Substitutions in a nanobody against a Chloroflexota globin domain

The target was a globin domain-containing protein from Chloroflexota.

Target sequence: MITITNKQKILLHYTLLHLDQEQVGKIFYDHVLVVMPHFRVHFKDLKLQQHRFVSFLIKIIHTLDEPEKLQVVLRELTQQHTHLSLKPAHFNKMGDALIVSLEEVLGDKYTPEIGDAWRALYHSIAEVMLSQV

Starting nanobody, numbered sequentially along the chain: QVQLQESGGGLVQAGGSLRLSCAASERSDRLYIMGWFRQAPGREREFLAQIDFRKNEIYYAESVKDRTTISRDNAKNTVYLEMNNLNADDTGIYFCAALIKTRRYPSLYRVYWGQGTQVTVSS

The two are predicted to dock like this:
């Protein structure tokens, strides 16, 4: 299991301060829907889905120091996506989409250390979601 | 600098066919997926078909699979979309999309879109 270090938590919060939230959501879903076109039927209101994605990211990062609240947020996320029957390969592709969106939006503020922090986060999210099938 | 160039749009008679092409100005070893989407007036962009270049697998949207063919010419990094038995509901802007390795992080892929080509189906 990959854990989130205190330094990585700081980098995640730093990302939120500089993040163009609308653009991150747009780039993420553009990537996901090209890579996994079968999921497009579930995204009829794309603007709403982009907003929900960003809202969950913020919620997760703000609860990183409160493990019980974080587990509630992750259960909520899992329940909303149970019908998709997500597998490890899907999480890898979505993780890549997230990293691409961050790199593009942050530009020169993006660092490999920020990328590592976000990969650690989404690997932890993926493990929780896969274990609650 | 990645460029996707669509061609083949225009006015088509109902019951007729279209053949669109999309050429990528990129090395073939950087291409992962190429595909086609369309957007009718007042509607969201709709997936039509794609080719996964690494697996050589083709996927179609259920709504058009019985009258749609996607194909490729590897020598030109070009994909083609053929659609038969057109009707007014097929009117819209047809977009090529490609998933291409980023230059900064070669293990990652980014989506690129063409400018789109208008297809208008008349009765």
């Amino acid at each position: 299991m990959i854990t989130i270090t205190n330094k990585q938590k700081i980098l995640l919060h730093y990302t939120l301060l500089h993040l163009d939230q609308e653009q991150v959501g747009k780039i993420f879903y553009d990537h996901v829907l090209v890579v996994m076109p079968h999921f497009r039927v579930h995204f009829k209101d794309l603007k709403l889905q982009q907003h929900r994605f960003v809202s969950f990211l913020i919620k997760i990062i703000h609860t990183l120091d409160e493990p019980e609240k974080l587990q509630v947020v992750l259960r909520e996320l899992t329940q909303q996506h149970t019908h998709l029957s997500l597998k490890p390969a899907h999480f890898n592709k979505m993780g890549d989409a997230l990293i691409v969106s961050l790199e593009e939006v942050l530009g020169d503020k993006y660092t490999p250390e920020i990328g590592d922090a976000w990969r650690a986060l989404y690997h932890s999210i993926a493990e929780v979601m896969l274990s609650q099938v | 600098q990645v460029q996707l160039q669509e061609s083949g749009g225009g006015l088509v008679q109902a019951g007729g066919s279209l053949r669109l092409s999309c050429a990528a100005s990129e090395r073939s070893d950087r291409l992962y997926i190429m595909g086609w989407f369309r957007q009718a007036p007042g509607r969201e962009r709709e997936f039509l078909a794609q080719i996964d270049f690494r697996k050589n697998e083709i996927y179609y949207a259920e709504s058009v699979k019985d009258r749609t063919t996607i194909s490729r010419d590897n020598a030109k990094n070009t994909v083609y979309l053929e659609m038969n038995n057109l009707n007014a509901d097929d009117t819209g802007i047809y977009f090529c999309a490609a998933l291409i390795k980023t230059r900064r992080y070669p293990s990652l892929y980014r989506v690129y879109w063409g400018q789109g080509t208008q297809v208008t189906v008349s009765s």

All structures and binding effects described here were computed, and none was measured.

The first variant, Y32P + R104S, gave a predicted loss against the starting design. Binder Y32 in CDR1 had grazed target V35 and K93, while binder R104 in CDR3 had lightly touched target E103, G107 and Y110. The variant could not be placed reliably on the target. Proline may have distorted CDR1, or serine may have given up an attraction to target E103, but the effects were not separable.

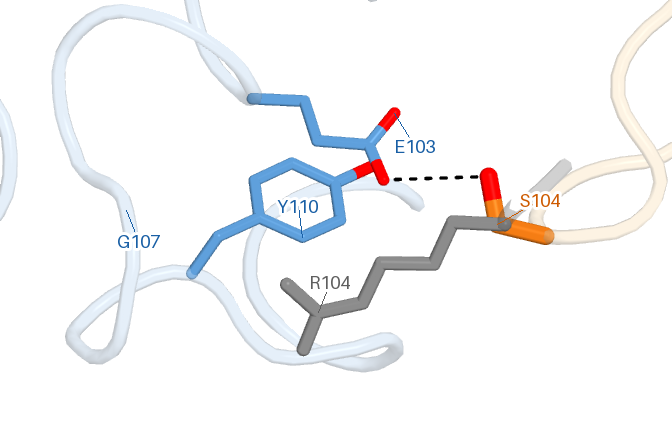
R104S with target E103, G107 and Y110; in close-ups the old side chain is gray, the new one orange and target residues blue. In every panel, a dashed line is a polar contact in that particular model; some don't hold up in repeat predictions, and the text doesn't count them.

Y32L alone was expected to be a weaker binder, and it too lacked a dependable pose. The tyrosine's marginal contact with target V35 and K93 hardly explained this, so its ring may have helped to shape the binder's loops.

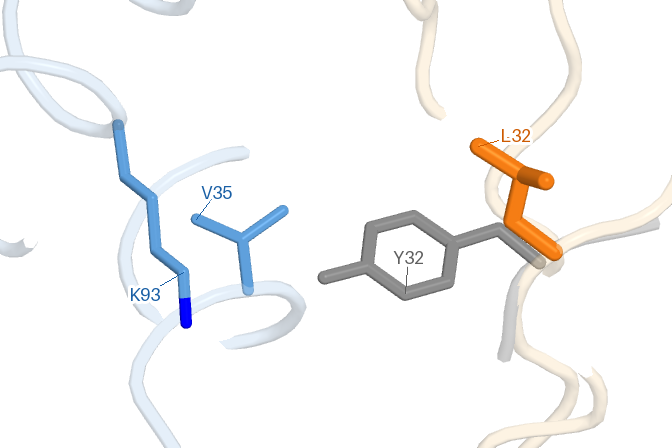
Y32L with target V35 and K93.

With T102I, the modelled interaction got stronger. This CDR3 threonine had made no consistent contact, whereas isoleucine rested against target V100. Isoleucine is branched like threonine but larger and without the hydroxyl, which probably suited the nonpolar valine. This variant became the incumbent.

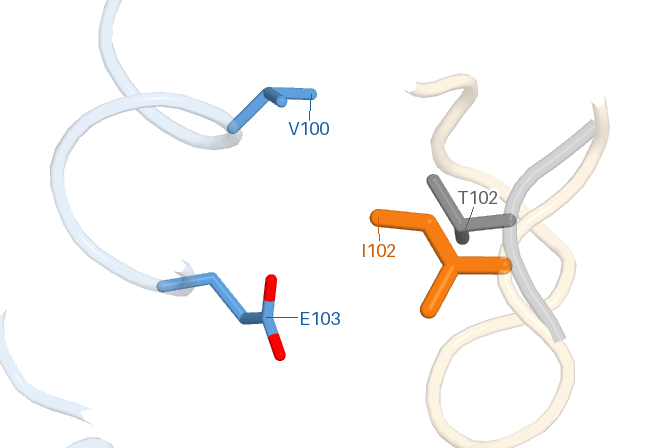
T102I with target V100 and E103.

Q50L + Y59S, both in CDR2, produced a large predicted loss. Binder Q50 had lain against target P37, while binder Y59 had no regular partner on the target. No credible complex emerged for the variant, and the pair alone could not show which substitution was responsible.

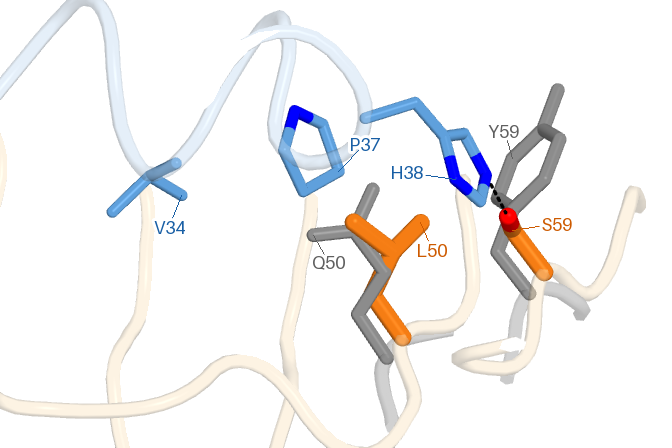
Q50L + Y59S with target V34, P37 and H38.

Q50L by itself was also far less likely to bind, by the model, so this substitution sufficed for a large loss. Leucine might have seemed a natural neighbor for target P37, yet the binding mode again became uncertain. The glutamine's amide, which can form hydrogen bonds, probably supplied something that a hydrocarbon could not.

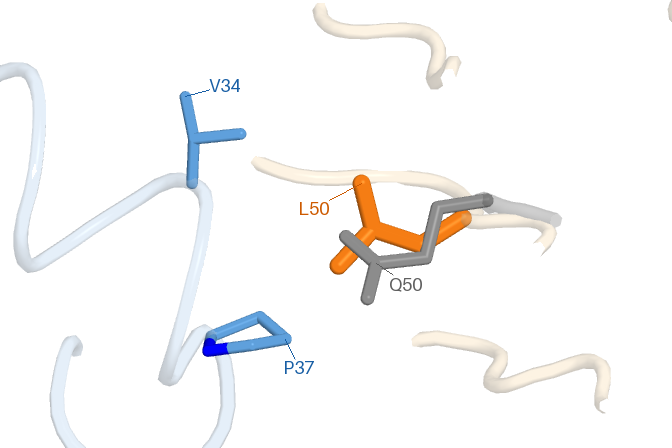
Q50L, laid onto the earlier design's pose, with target V34 and P37.

F53Y + I58T brought a predicted gain and was carried forward with T102I. Neither CDR2 position touched the target consistently before or after, so the contacts did not explain the result. Both substitutions added a hydroxyl group, but neither was tested alone.

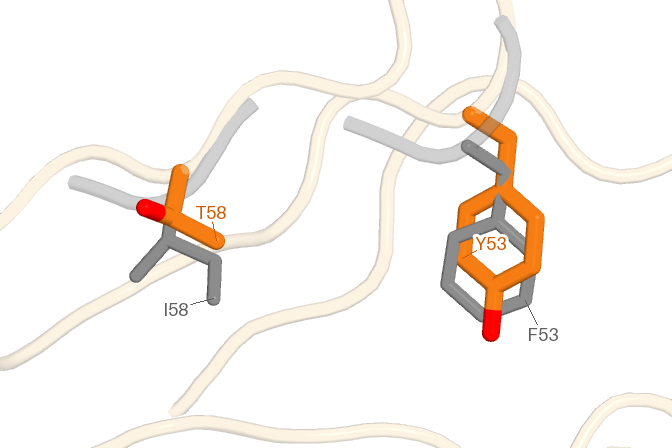
F53Y + I58T, with no target residue close enough to be drawn.

Y105T + Y109R was expected to be a much weaker binder than the new incumbent. In CDR3, binder Y105 had leaned on target E103 and Y110, and the shorter threonine lost that contact. Binder R109 retained the backbone hydrogen bond that the tyrosine had made to target H31. Elsewhere, binder E44 lost a salt bridge to target R40 and met target L46, binder F47 shifted from target P37 to R40, binder Q50 gained a hydrogen bond to that arginine, and binder L99 left target V34. Such scattered changes suggested that the whole nanobody had settled differently.

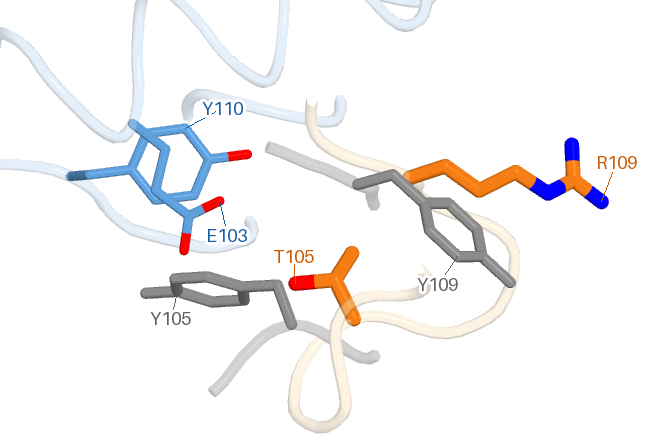
Y105T + Y109R with target E103 and Y110.

D52N + R54I made the nanobody more likely to bind, by the model, and both substitutions joined the incumbent. They replaced opposite charges in CDR2 with neutral side chains, and neither the old nor the new residues held a contact with the target. Binder Y59, however, now lay against target P37. The benefit may therefore have been indirect, through a change in how CDR2 sat.

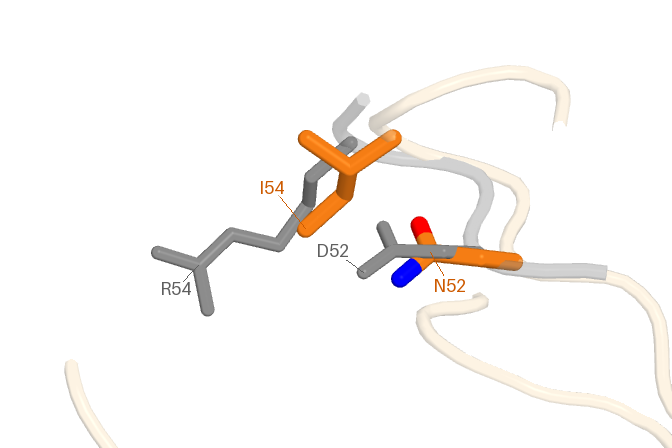
D52N + R54I, with no target residue near enough to be shown.

Y59N + Y109N led to a large predicted loss. Binder Y59 had been in contact with target P37, binder Y109 had made the backbone hydrogen bond to target H31, and the variant had no trustworthy pose. Asparagine offers much less packing surface than tyrosine, which could have mattered at either site.

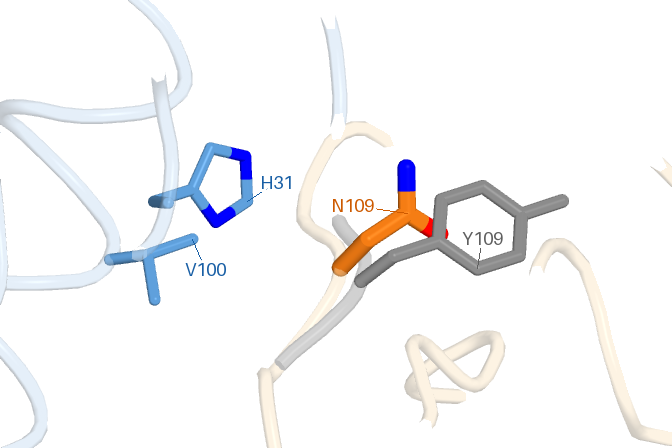
Y109N with target H31 and V100.

The modelled interaction of L99Y + Y105E was much weaker. Binder L99 in CDR3 had fitted against target H31, V34 and V35, but tyrosine kept only V35. Glutamate at binder position 105 lost the contacts with target E103 and Y110, and may have been repelled by the former. Also gone were the hydrogen bond from binder Q50 to the target V34 backbone, the backbone hydrogen bond from binder Y109 to target H31, and the salt bridge from binder R110 to target E103. New framework contacts, binder F37 with target L33 and binder E44 with target L46, evidently did not compensate.

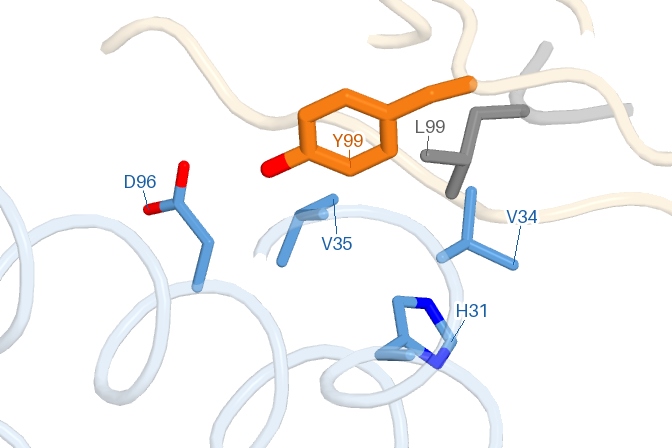
L99Y with target H31, V34, V35 and D96.

Y32R + I54R, which returned position 54 to its original residue, was less likely to bind, by the model. Neither arginine found a lasting partner, and the light touch of binder Y32 on target V35 and K93 disappeared. Binder L99 lost target V34, although binder R45 gained a backbone hydrogen bond to target R40. Either removing the tyrosine or undoing part of the earlier CDR2 change could have accounted for the result.

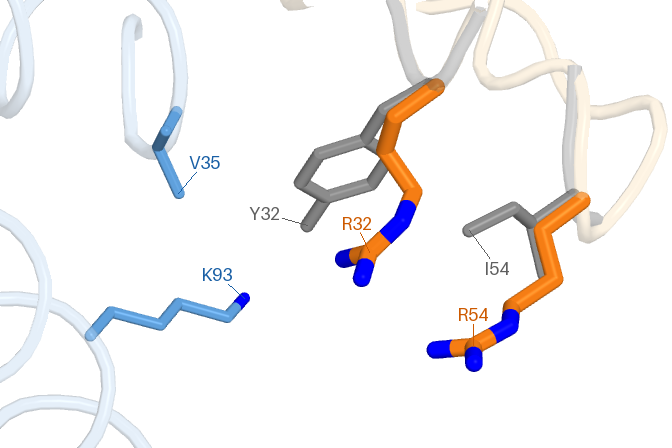
Y32R + I54R with target V35 and K93.

For Y32F + Y105N, the predicted loss was large. Phenylalanine did not keep the faint contacts of binder Y32, asparagine did not replace binder Y105 against target E103 and Y110, and binder R110 came away from target V100. Threonine, glutamate and asparagine had now all lost the same contacts at position 105. This suggested a need for a broad aromatic side chain, although each had been accompanied by another substitution.

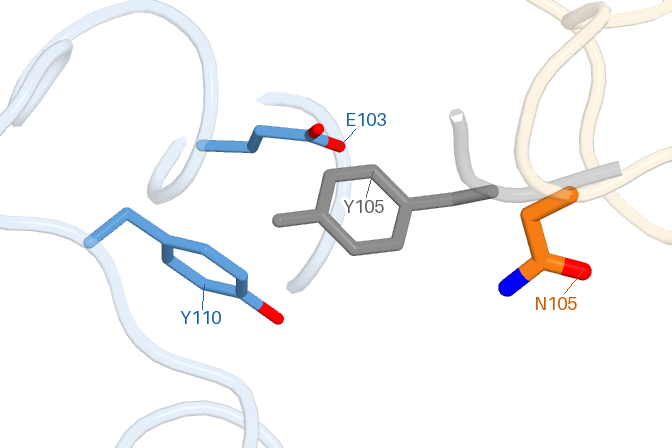
Y105N with target E103 and Y110.

I33L left predicted binding essentially unchanged, and the incumbent was retained. The CDR1 isoleucine had only brushed target V34 and V35, whereas leucine sat more firmly against V35. Binder W113 gained contact with target D30, but binder Q50 lost target P37 and binder R110 lost target V100. The gains and losses appeared to cancel.

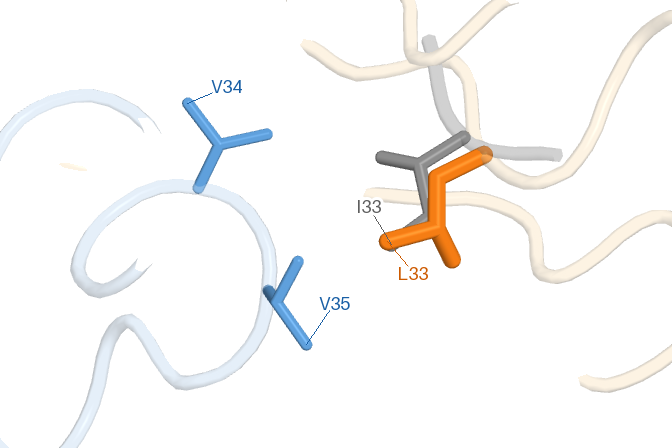
I33L with target V34 and V35.

R110H + V111W, in CDR3, was expected to be a far weaker binder. Binder R110 had formed salt bridges with target E103 and E104 while lying against V100, and binder V111 had nestled against target H31 and V34. The variant's placement was too uncertain to interpret. Histidine, shorter and mostly neutral, probably could not sustain the salt bridges, and tryptophan may have been too bulky for the valine's site.

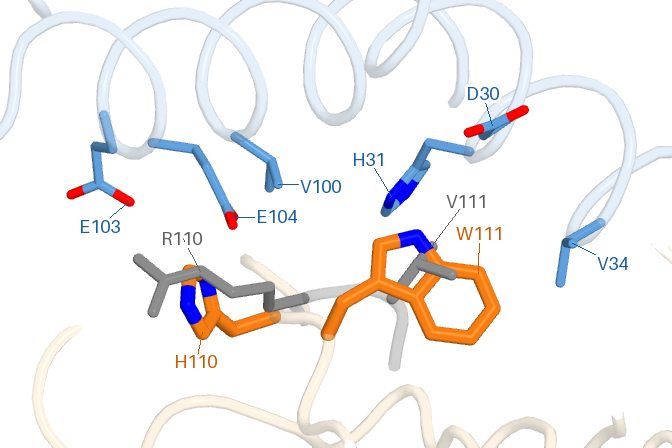
R110H + V111W with target D30, H31, V34, V100, E103 and E104.

With Y32A + R110N, the modelled interaction got much weaker, and no convincing pose was found. Alanine removed the ring near target V35 and K93, while asparagine lacked the charge and reach with which binder R110 had engaged target E103 and E104. The outcome fitted an important role for those salt bridges, although replacing binder Y32 had already proved costly on its own.

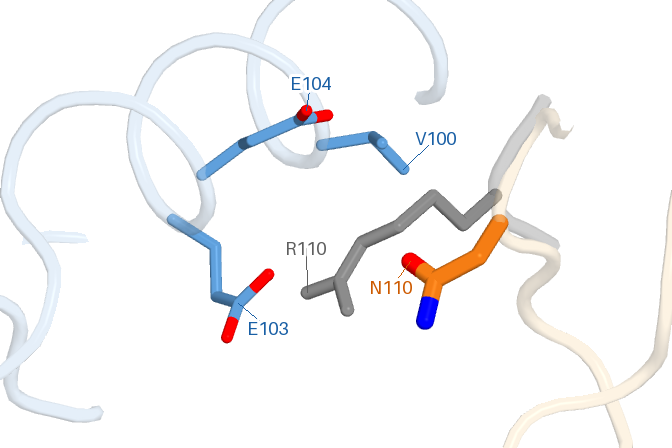
R110N, laid onto the earlier design's pose, with target V100, E103 and E104.

The best design overall carried D52N + F53Y + R54I + I58T + T102I. It was expected to be a much stronger binder than the starting nanobody, and its interface was predicted with moderate confidence.

Final sequence: QVQLQESGGGLVQAGGSLRLSCAASERSDRLYIMGWFRQAPGREREFLAQINYIKNETYYAESVKDRTTISRDNAKNTVYLEMNNLNADDTGIYFCAALIKIRRYPSLYRVYWGQGTQVTVSS

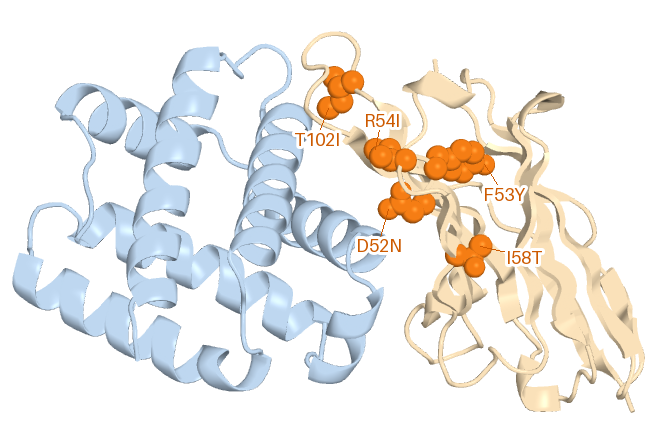
The whole final complex, with the target pale blue, the binder pale orange and the side chains that differ from the start as orange spheres.

The predictions favored a binder that covered two helical stretches of the target. On the first, aliphatic binder L99 and V111 met target H31 and V34, with L99 also reaching V35, and framework aromatics F37 and W113 closed on target V34. Binder F47, Q50 and Y59 gathered around target P37. Hydrogen bonds accompanied this packing, from binder Q50 to the target V34 backbone and from the binder Y109 backbone to target H31. On the second stretch, the favored arrangement set nonpolar binder I102 against target V100, binder L108 against target D96, I99 and V100, and aromatic binder Y105 against target E103 and the nearby loop residue Y110. The long, positive binder R110 paired with target E103 and E104.

Single substitutions gave the clearest predicted preferences in the binder: isoleucine over threonine at 102, glutamine over leucine at 50, and tyrosine over leucine at 32. The CDR2 changes at 53 and 58, and at 52 and 54, were favored as pairs without direct contact, and position 33 tolerated leucine. On the less certain evidence of paired substitutions, the predictions argued against bulky aromatics at binder positions 99 and 111, smaller polar residues at 105, replacement of the tyrosines at 59 and 109, and loss of the arginine at 110.